A tryptophan on a strand is the landmark of this site on the SET domain of the H3 lysine-4 specific histone-lysine N-methyltransferase from Kluyveromyces lactis.

Target sequence: KPVTFARSAIHNWGLYALEPIAAKEMIIEYVGESIRQPVAEMREKRYIKSGIGSSYLFRIDENTVIDATKRGGIARFINHCCEPSCTAKIIKVDGRKRIVIYALRDIGTNEELTYDYK

Starting design, a helical minibinder of 89 residues: SKAERKRIARDMIESLGELIPTVEKESGLKAGLDGKLEEARKSKSLAKIYRDLAKNARRLLKAPNITEKTRSRINNFLGVLEYLEKQAQ

The two are predicted to dock like this:
Amino acid sequence: KPVTFARSAIHNWGLYALEPIAAKEMIIEYVGESIRQPVAEMREKRYIKSGIGSSYLFRIDENTVIDATKRGGIARFINHCCEPSCTAKIIKVDGRKRIVIYALRDIGTNEELTYDYK
Amino acid sequence: SKAERKRIARDMIESLGELIPTVEKESGLKAGLDGKLEEARKSKSLAKIYRDLAKNARRLLKAPNITEKTRSRINNFLGVLEYLEKQAQ
């Protein structure tokens, strides 16, 4: 689905829909480097000290984290909202877990994409 | 699209322009980036624009006494710039 970067009302950059997106439609995959939990914990400490924070680390199960900080796609820039327009689902393809972002409701053109990180 | 890429570049330049006074207020120092916004507006190369904006953002990160909120904003901005630079090459 076509998306673009734009200024977010929250004071960060975010992703916006360029076309209408129907409820339950897949939008984009959250790609990144698949790493084990101990590696993710070490990187998280480093990222926090440098001011990056941990917002690009996405836990997919108790042992595995997707780290989109350096080797990630555009989905990592989707902002958080407590009443989000999108949700992340973990699907299994060829024995590997992947994170895909789906619309929770109809999303209008030029509407910001958000999901509840927690 | 080409139109979206041009709009994004313009908005990224203006976003740096908004970060500068925030950093200067928090640090009590001038950032020394006078003219850098105008230089970026004149550039015809998206990759050069994003590379130069990223250099300027990294300079802002070196300012003393900036808050964690501001550091996080600059790092988010820098992450998008690095992504866009890579896509423009």

All structures here are computed, and the binding effects are predicted from them rather than measured.

Initially, Asp11, Met12 and Ser15 of binder helix 1 surround that tryptophan, target Trp13. On binder helix 4, Val80, Tyr83 and Leu84 cover a hydrophobic patch around target Phe5 and Phe77. Substitutions are always in the binder. Each trial starts from the best design so far, is compared with it, and is carried forward only if it improves on it.

When trial 1 introduces Arg71 to Met, Asn75 to Tyr and Tyr83 to Val on helix 4, the predicted complex is weaker. Valine still meets target Phe5 and Ile74 but no longer reaches target Gly73 or Phe77, and position 75 gives up a hydrogen bond to the target backbone. Either loss may contribute.

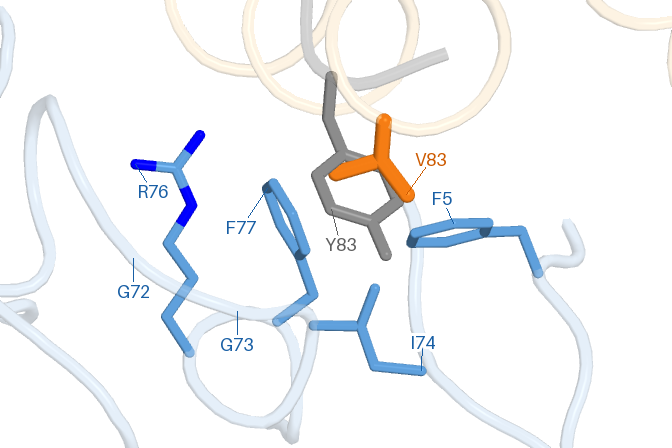
Tyr83 to Val near target Phe5, Ile74 and Phe77, with the old side chain gray, the new one orange and target residues blue. The close-ups each come from a single predicted structure, whose polar contacts are dashed; some don't hold up in repeat predictions, and the text doesn't count them.

In trial 2, Asp11 to Glu and Asn75 to Lys leave predicted binding about the same. Glutamate lies against target Trp13 as aspartate does. Lysine trades the hydrogen bond to target Gly51 for contacts with target Gly53 and Ser54, apparently an even exchange.

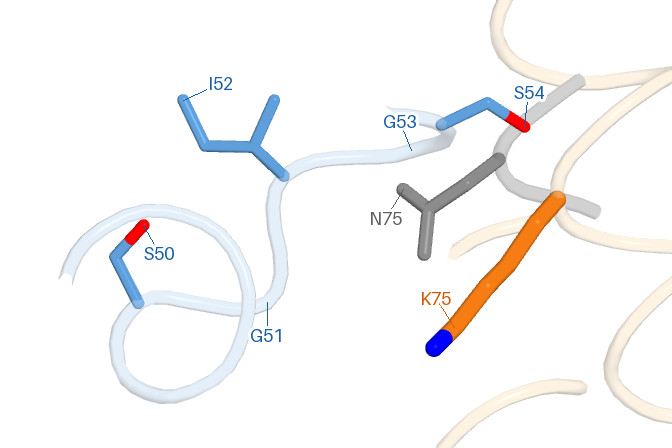
Asn75 to Lys beside target residues Ser50 through Ser54.

The Arg71 to Thr and Gly79 to Trp variant of trial 3 is expected to engage the target far less strongly. No reliable bound structure emerges. Binder Gly79 just grazes target Arg76 and Phe77, so an indole may not fit there.

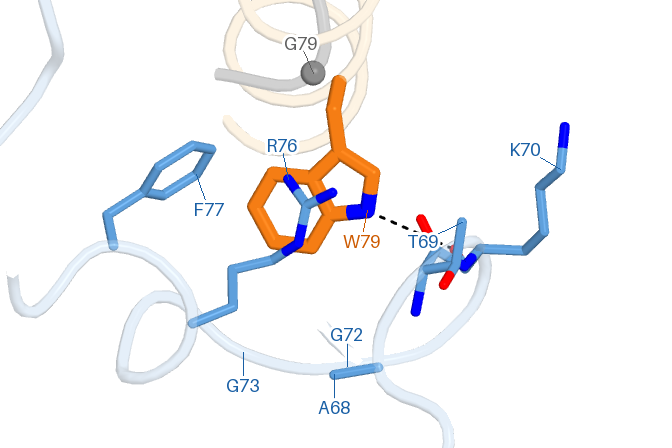
Gly79 to Trp near target Arg76 and Phe77.

In trial 4, with Met12 to Phe and Ala63 to Met, modelled binding is far weaker. The binder cannot be placed with confidence. Its loop residue Ala63 has no lasting target contact, so suspicion falls on position 12, where a rigid ring may fit target Trp13 less well than flexible methionine.

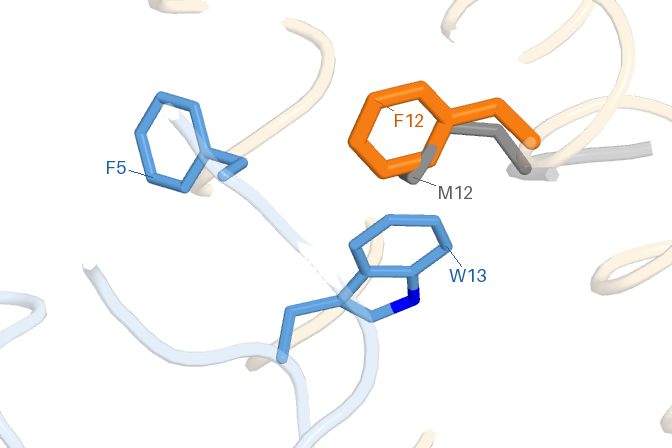
Met12 to Phe beside target Phe5 and Trp13.

After Asp11 to Tyr and Tyr83 to Glu in trial 5, predicted affinity is far lower. The new contacts are uncertain. Replacing a ring with a charge on the target's hydrophobic patch is probably costly, though position 11 may also matter.

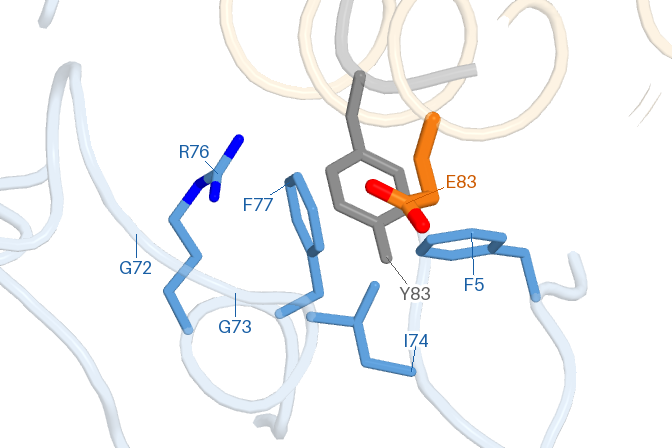
Tyr83 to Glu near target Phe5, Ile74 and Phe77.

Trial 6 brings Ser15 to Asp and Asn75 to Lys: a far better binder, by prediction. Aspartate keeps serine's hydrogen bond to target Trp13 and adds a salt bridge with target Arg7, while lysine rests against target Gly53. A carboxylate suits both the indole NH and the positive arginine, making it the likelier source of the gain. Both substitutions are carried forward.

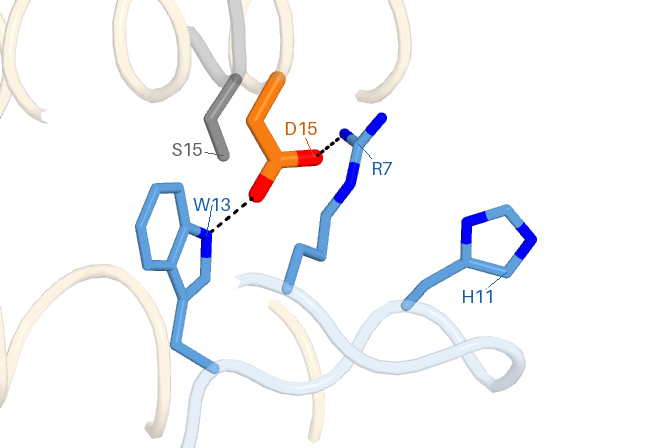
Ser15 to Asp among target Arg7, His11 and Trp13.

When trial 7 introduces Leu19 to Met, Thr67 to Ser and Lys75 to Asn, the computed complex is weaker. Positions 19 and 67 make no stable target contact. Position 75 shifts from target Gly53 to target Ser50 and Ile52, and binder Asn76 loses its packing against target Asn12 and Trp13. Lysine may therefore help here, although its effect is not isolated.

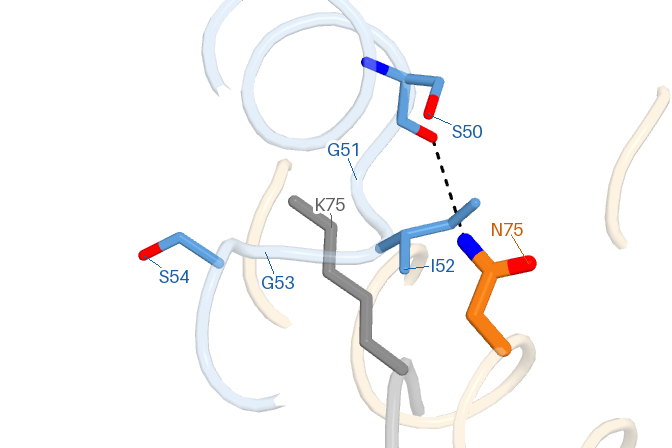
Lys75 to Asn beside target Ser50, Ile52 and Gly53.

In trial 8, Ile8 to Met and Gly79 to Met render the modelled binder far less sticky. Position 8 adds target Trp13 to its contact with target Phe5, and position 79 reaches target Tyr56. However, binder Glu4 and Arg7 lose their hydrogen bonds to the target strand. Perhaps the longer side chains unseat helix 1.

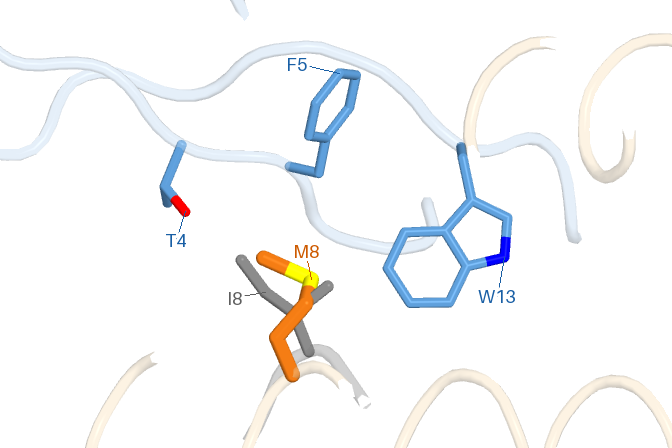
Ile8 to Met near target Thr4, Phe5 and Trp13.

The Arg7 to Met, Leu61 to His and Val80 to Phe variant of trial 9 is predicted to engage far less strongly. Its placement is unresolved. Methionine cannot supply arginine's side-chain hydrogen bonds to target Thr4 and Phe5, and phenylalanine may crowd the target rings that valine fits against.

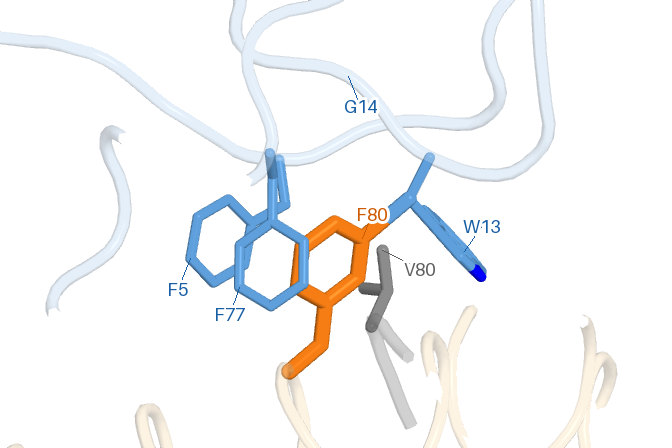
Val80 to Phe among target Phe5, Trp13 and Phe77.

In trial 10, with Val80 to Ser and Leu84 to Phe, the expected hold on the target is far weaker. There is no dependable complex to inspect. Both original side chains touch target Phe5; small, polar serine may leave it poorly covered, while phenylalanine may be too bulky.

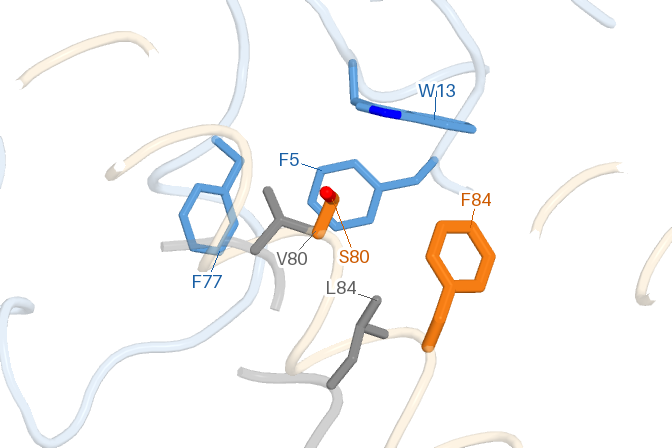
Val80 to Ser and Leu84 to Phe near target Phe5, Trp13 and Phe77.

After Asp15 to Ala alone in trial 11, computed affinity is lower. Alanine still touches target Arg7 and Trp13, but the salt bridge and hydrogen bond are gone. This single substitution is the clearest evidence that the carboxylate matters.

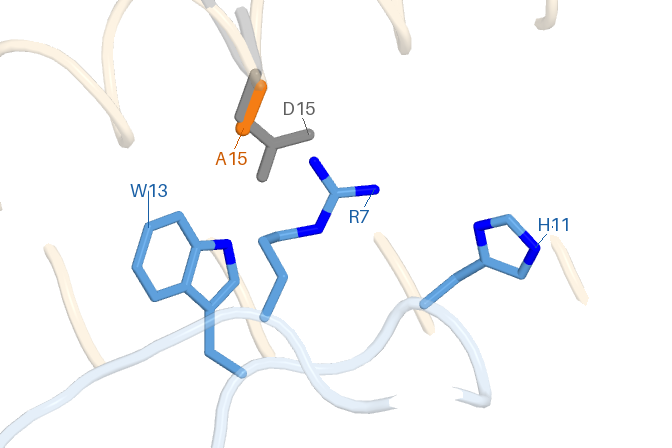
Asp15 to Ala beside target Arg7, His11 and Trp13.

Trial 12 combines Asp15 to Val, Arg73 to Thr and Asn76 to Met: a far worse predicted binder. No trustworthy arrangement is found. Valine cannot form the salt bridge, and methionine lacks the amide that bonds to the backbone of target Trp13, so lost polar pairing is a plausible cause.

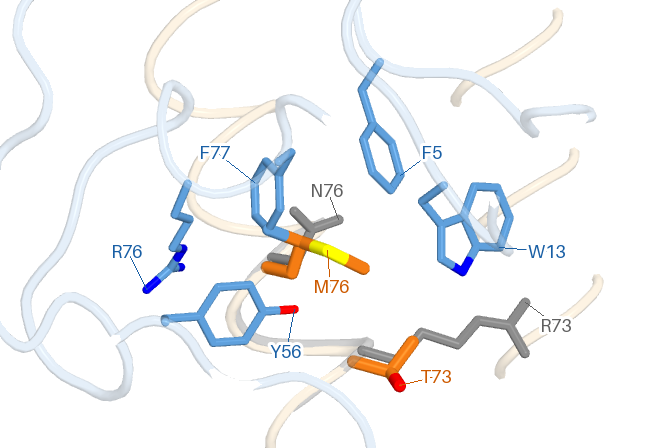
Asn76 to Met and Arg73 to Thr near target Trp13, Tyr56 and Phe77, with the old binder laid onto the new pose.

When trial 13 introduces Ala9 to Ile on helix 1 and Lys36 to Met on helix 2, the modelled complex is about as tight. Neither position contacts the target consistently before or after, which probably explains the indifference.

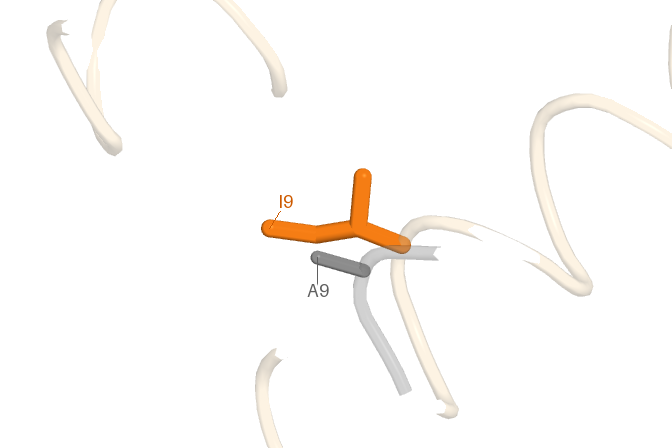
Ala9 to Ile, with no target residue close enough to draw.

In trial 14, Glu4 to Thr, Val80 to Ile and Tyr83 to Trp are predicted to make the binder far less sticky. Threonine loses the hydrogen bond to target Thr4. Isoleucine gains contact with target Trp13, while tryptophan stays on the patch but loses target Gly73. Extra hydrophobic bulk apparently fails to compensate, and may itself disturb the fit.

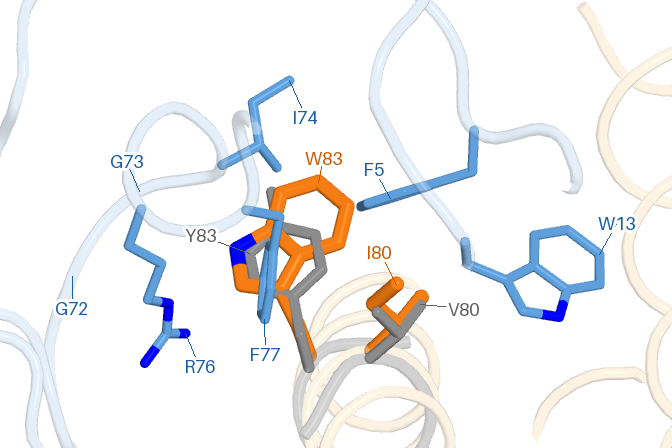
Tyr83 to Trp and Val80 to Ile near target Phe5, Trp13, Ile74 and Phe77.

The Asp15 to Trp, Arg73 to Ser and Asn76 to Phe variant of trial 15 is computed to engage far less strongly. Both new rings lie against target Asn12 and Trp13, but the salt bridge from position 15 and the hydrogen bonds to target Trp13 disappear. Here packing seems a poor replacement for matched polar groups.

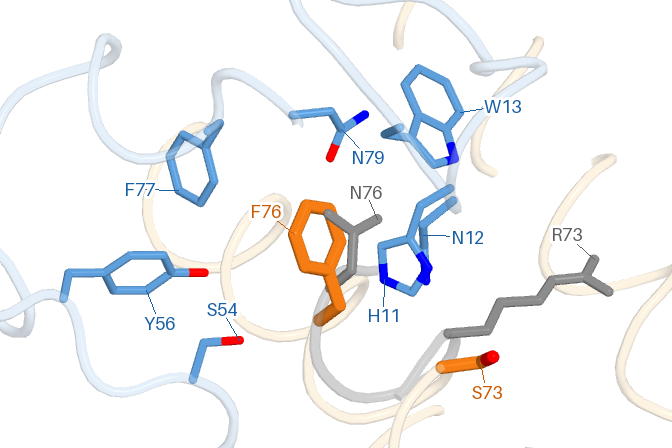
Asn76 to Phe and Arg73 to Ser near target His11, Asn12 and Trp13.

In trial 16, with Asp11 to Glu, Asn56 to Asp and Gly79 to Ala, predicted binding is slightly stronger. Position 11 stays against target Trp13, and position 56 on helix 3 has no regular target partner. Alanine newly touches target Tyr56, suggesting that a methyl group fills a small gap. All three are carried forward.

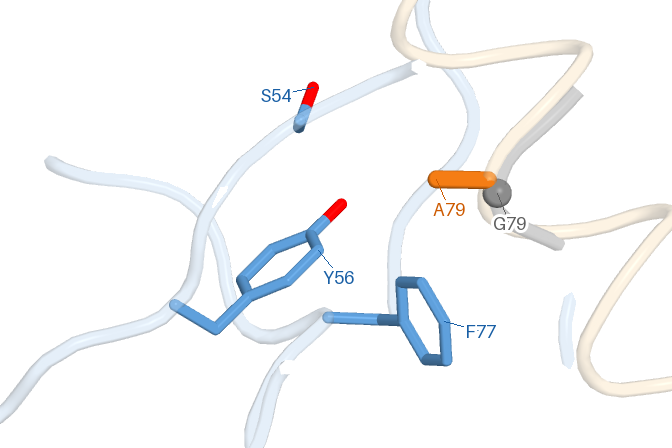
Gly79 to Ala beside target Ser54, Tyr56 and Phe77.

After Leu81 to Ser on helix 4 in trial 17, expected affinity is slightly higher. Neither side chain holds a target contact. Binder Ala79 gains packing against target Phe77 while binder Glu4 loses packing against target Thr4, so the contacts give no clear explanation. The serine is kept.

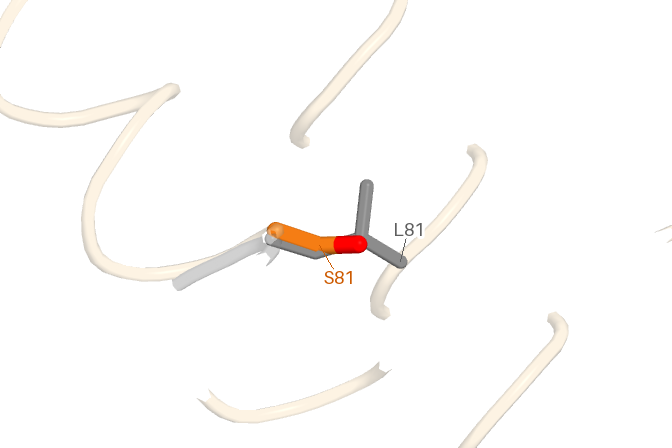
Leu81 to Ser, with no target residue close enough to draw.

Trial 18 makes Leu61 to Val, Ala79 to Val and Tyr83 to Asp: a far worse binder in the prediction. The bound geometry is uncertain. Aspartate would put charge on the hydrophobic patch, valine at 79 may crowd target Tyr56 and Phe77, and valine at 61 may fall short of target Ile52.

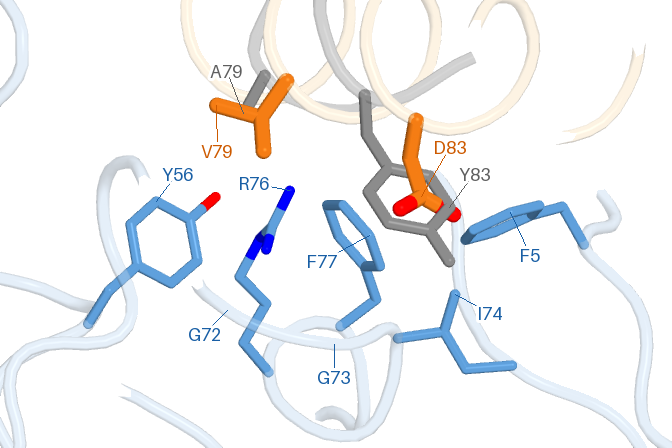
Tyr83 to Asp and Ala79 to Val near target Phe5, Tyr56, Ile74 and Phe77.

The best design overall comes from trial 17 and is predicted to bind far better than the start, with a confidently modelled interface. It carries Asp11 to Glu, Ser15 to Asp, Asn56 to Asp, Asn75 to Lys, Gly79 to Ala and Leu81 to Ser.

Final sequence: SKAERKRIAREMIEDLGELIPTVEKESGLKAGLDGKLEEARKSKSLAKIYRDLAKDARRLLKAPNITEKTRSRIKNFLAVSEYLEKQAQ

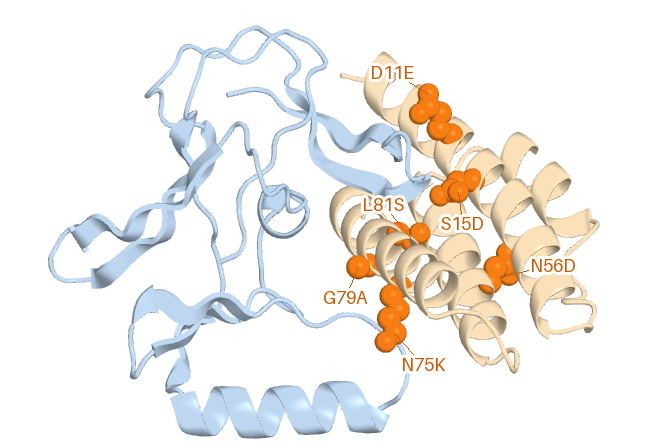
The whole final complex, with the target pale blue, the binder pale orange and side chains that differ from the start as orange spheres.

Around target Arg7 and Trp13, the predictions favor matched polar groups, above all aspartate at binder position 15. Binder Glu18 also pairs with that arginine, Asn76 bonds to the tryptophan's backbone, and Glu11 and Met12 pack against it. Further along, binder Glu4 and Arg7 offer hydrogen bonds to target Thr4, and binder Lys75 follows the loop at target Gly53.

Over target Phe5 and Phe77, they favor closely sized hydrophobic side chains: binder Val80, Tyr83 and Leu84, with a small alanine at 79. They argue against charge at 83, greater bulk at 79 or 80, and hydrophobic replacements at 15 or 76. Except at position 15, these warnings rest on substitutions made in combination.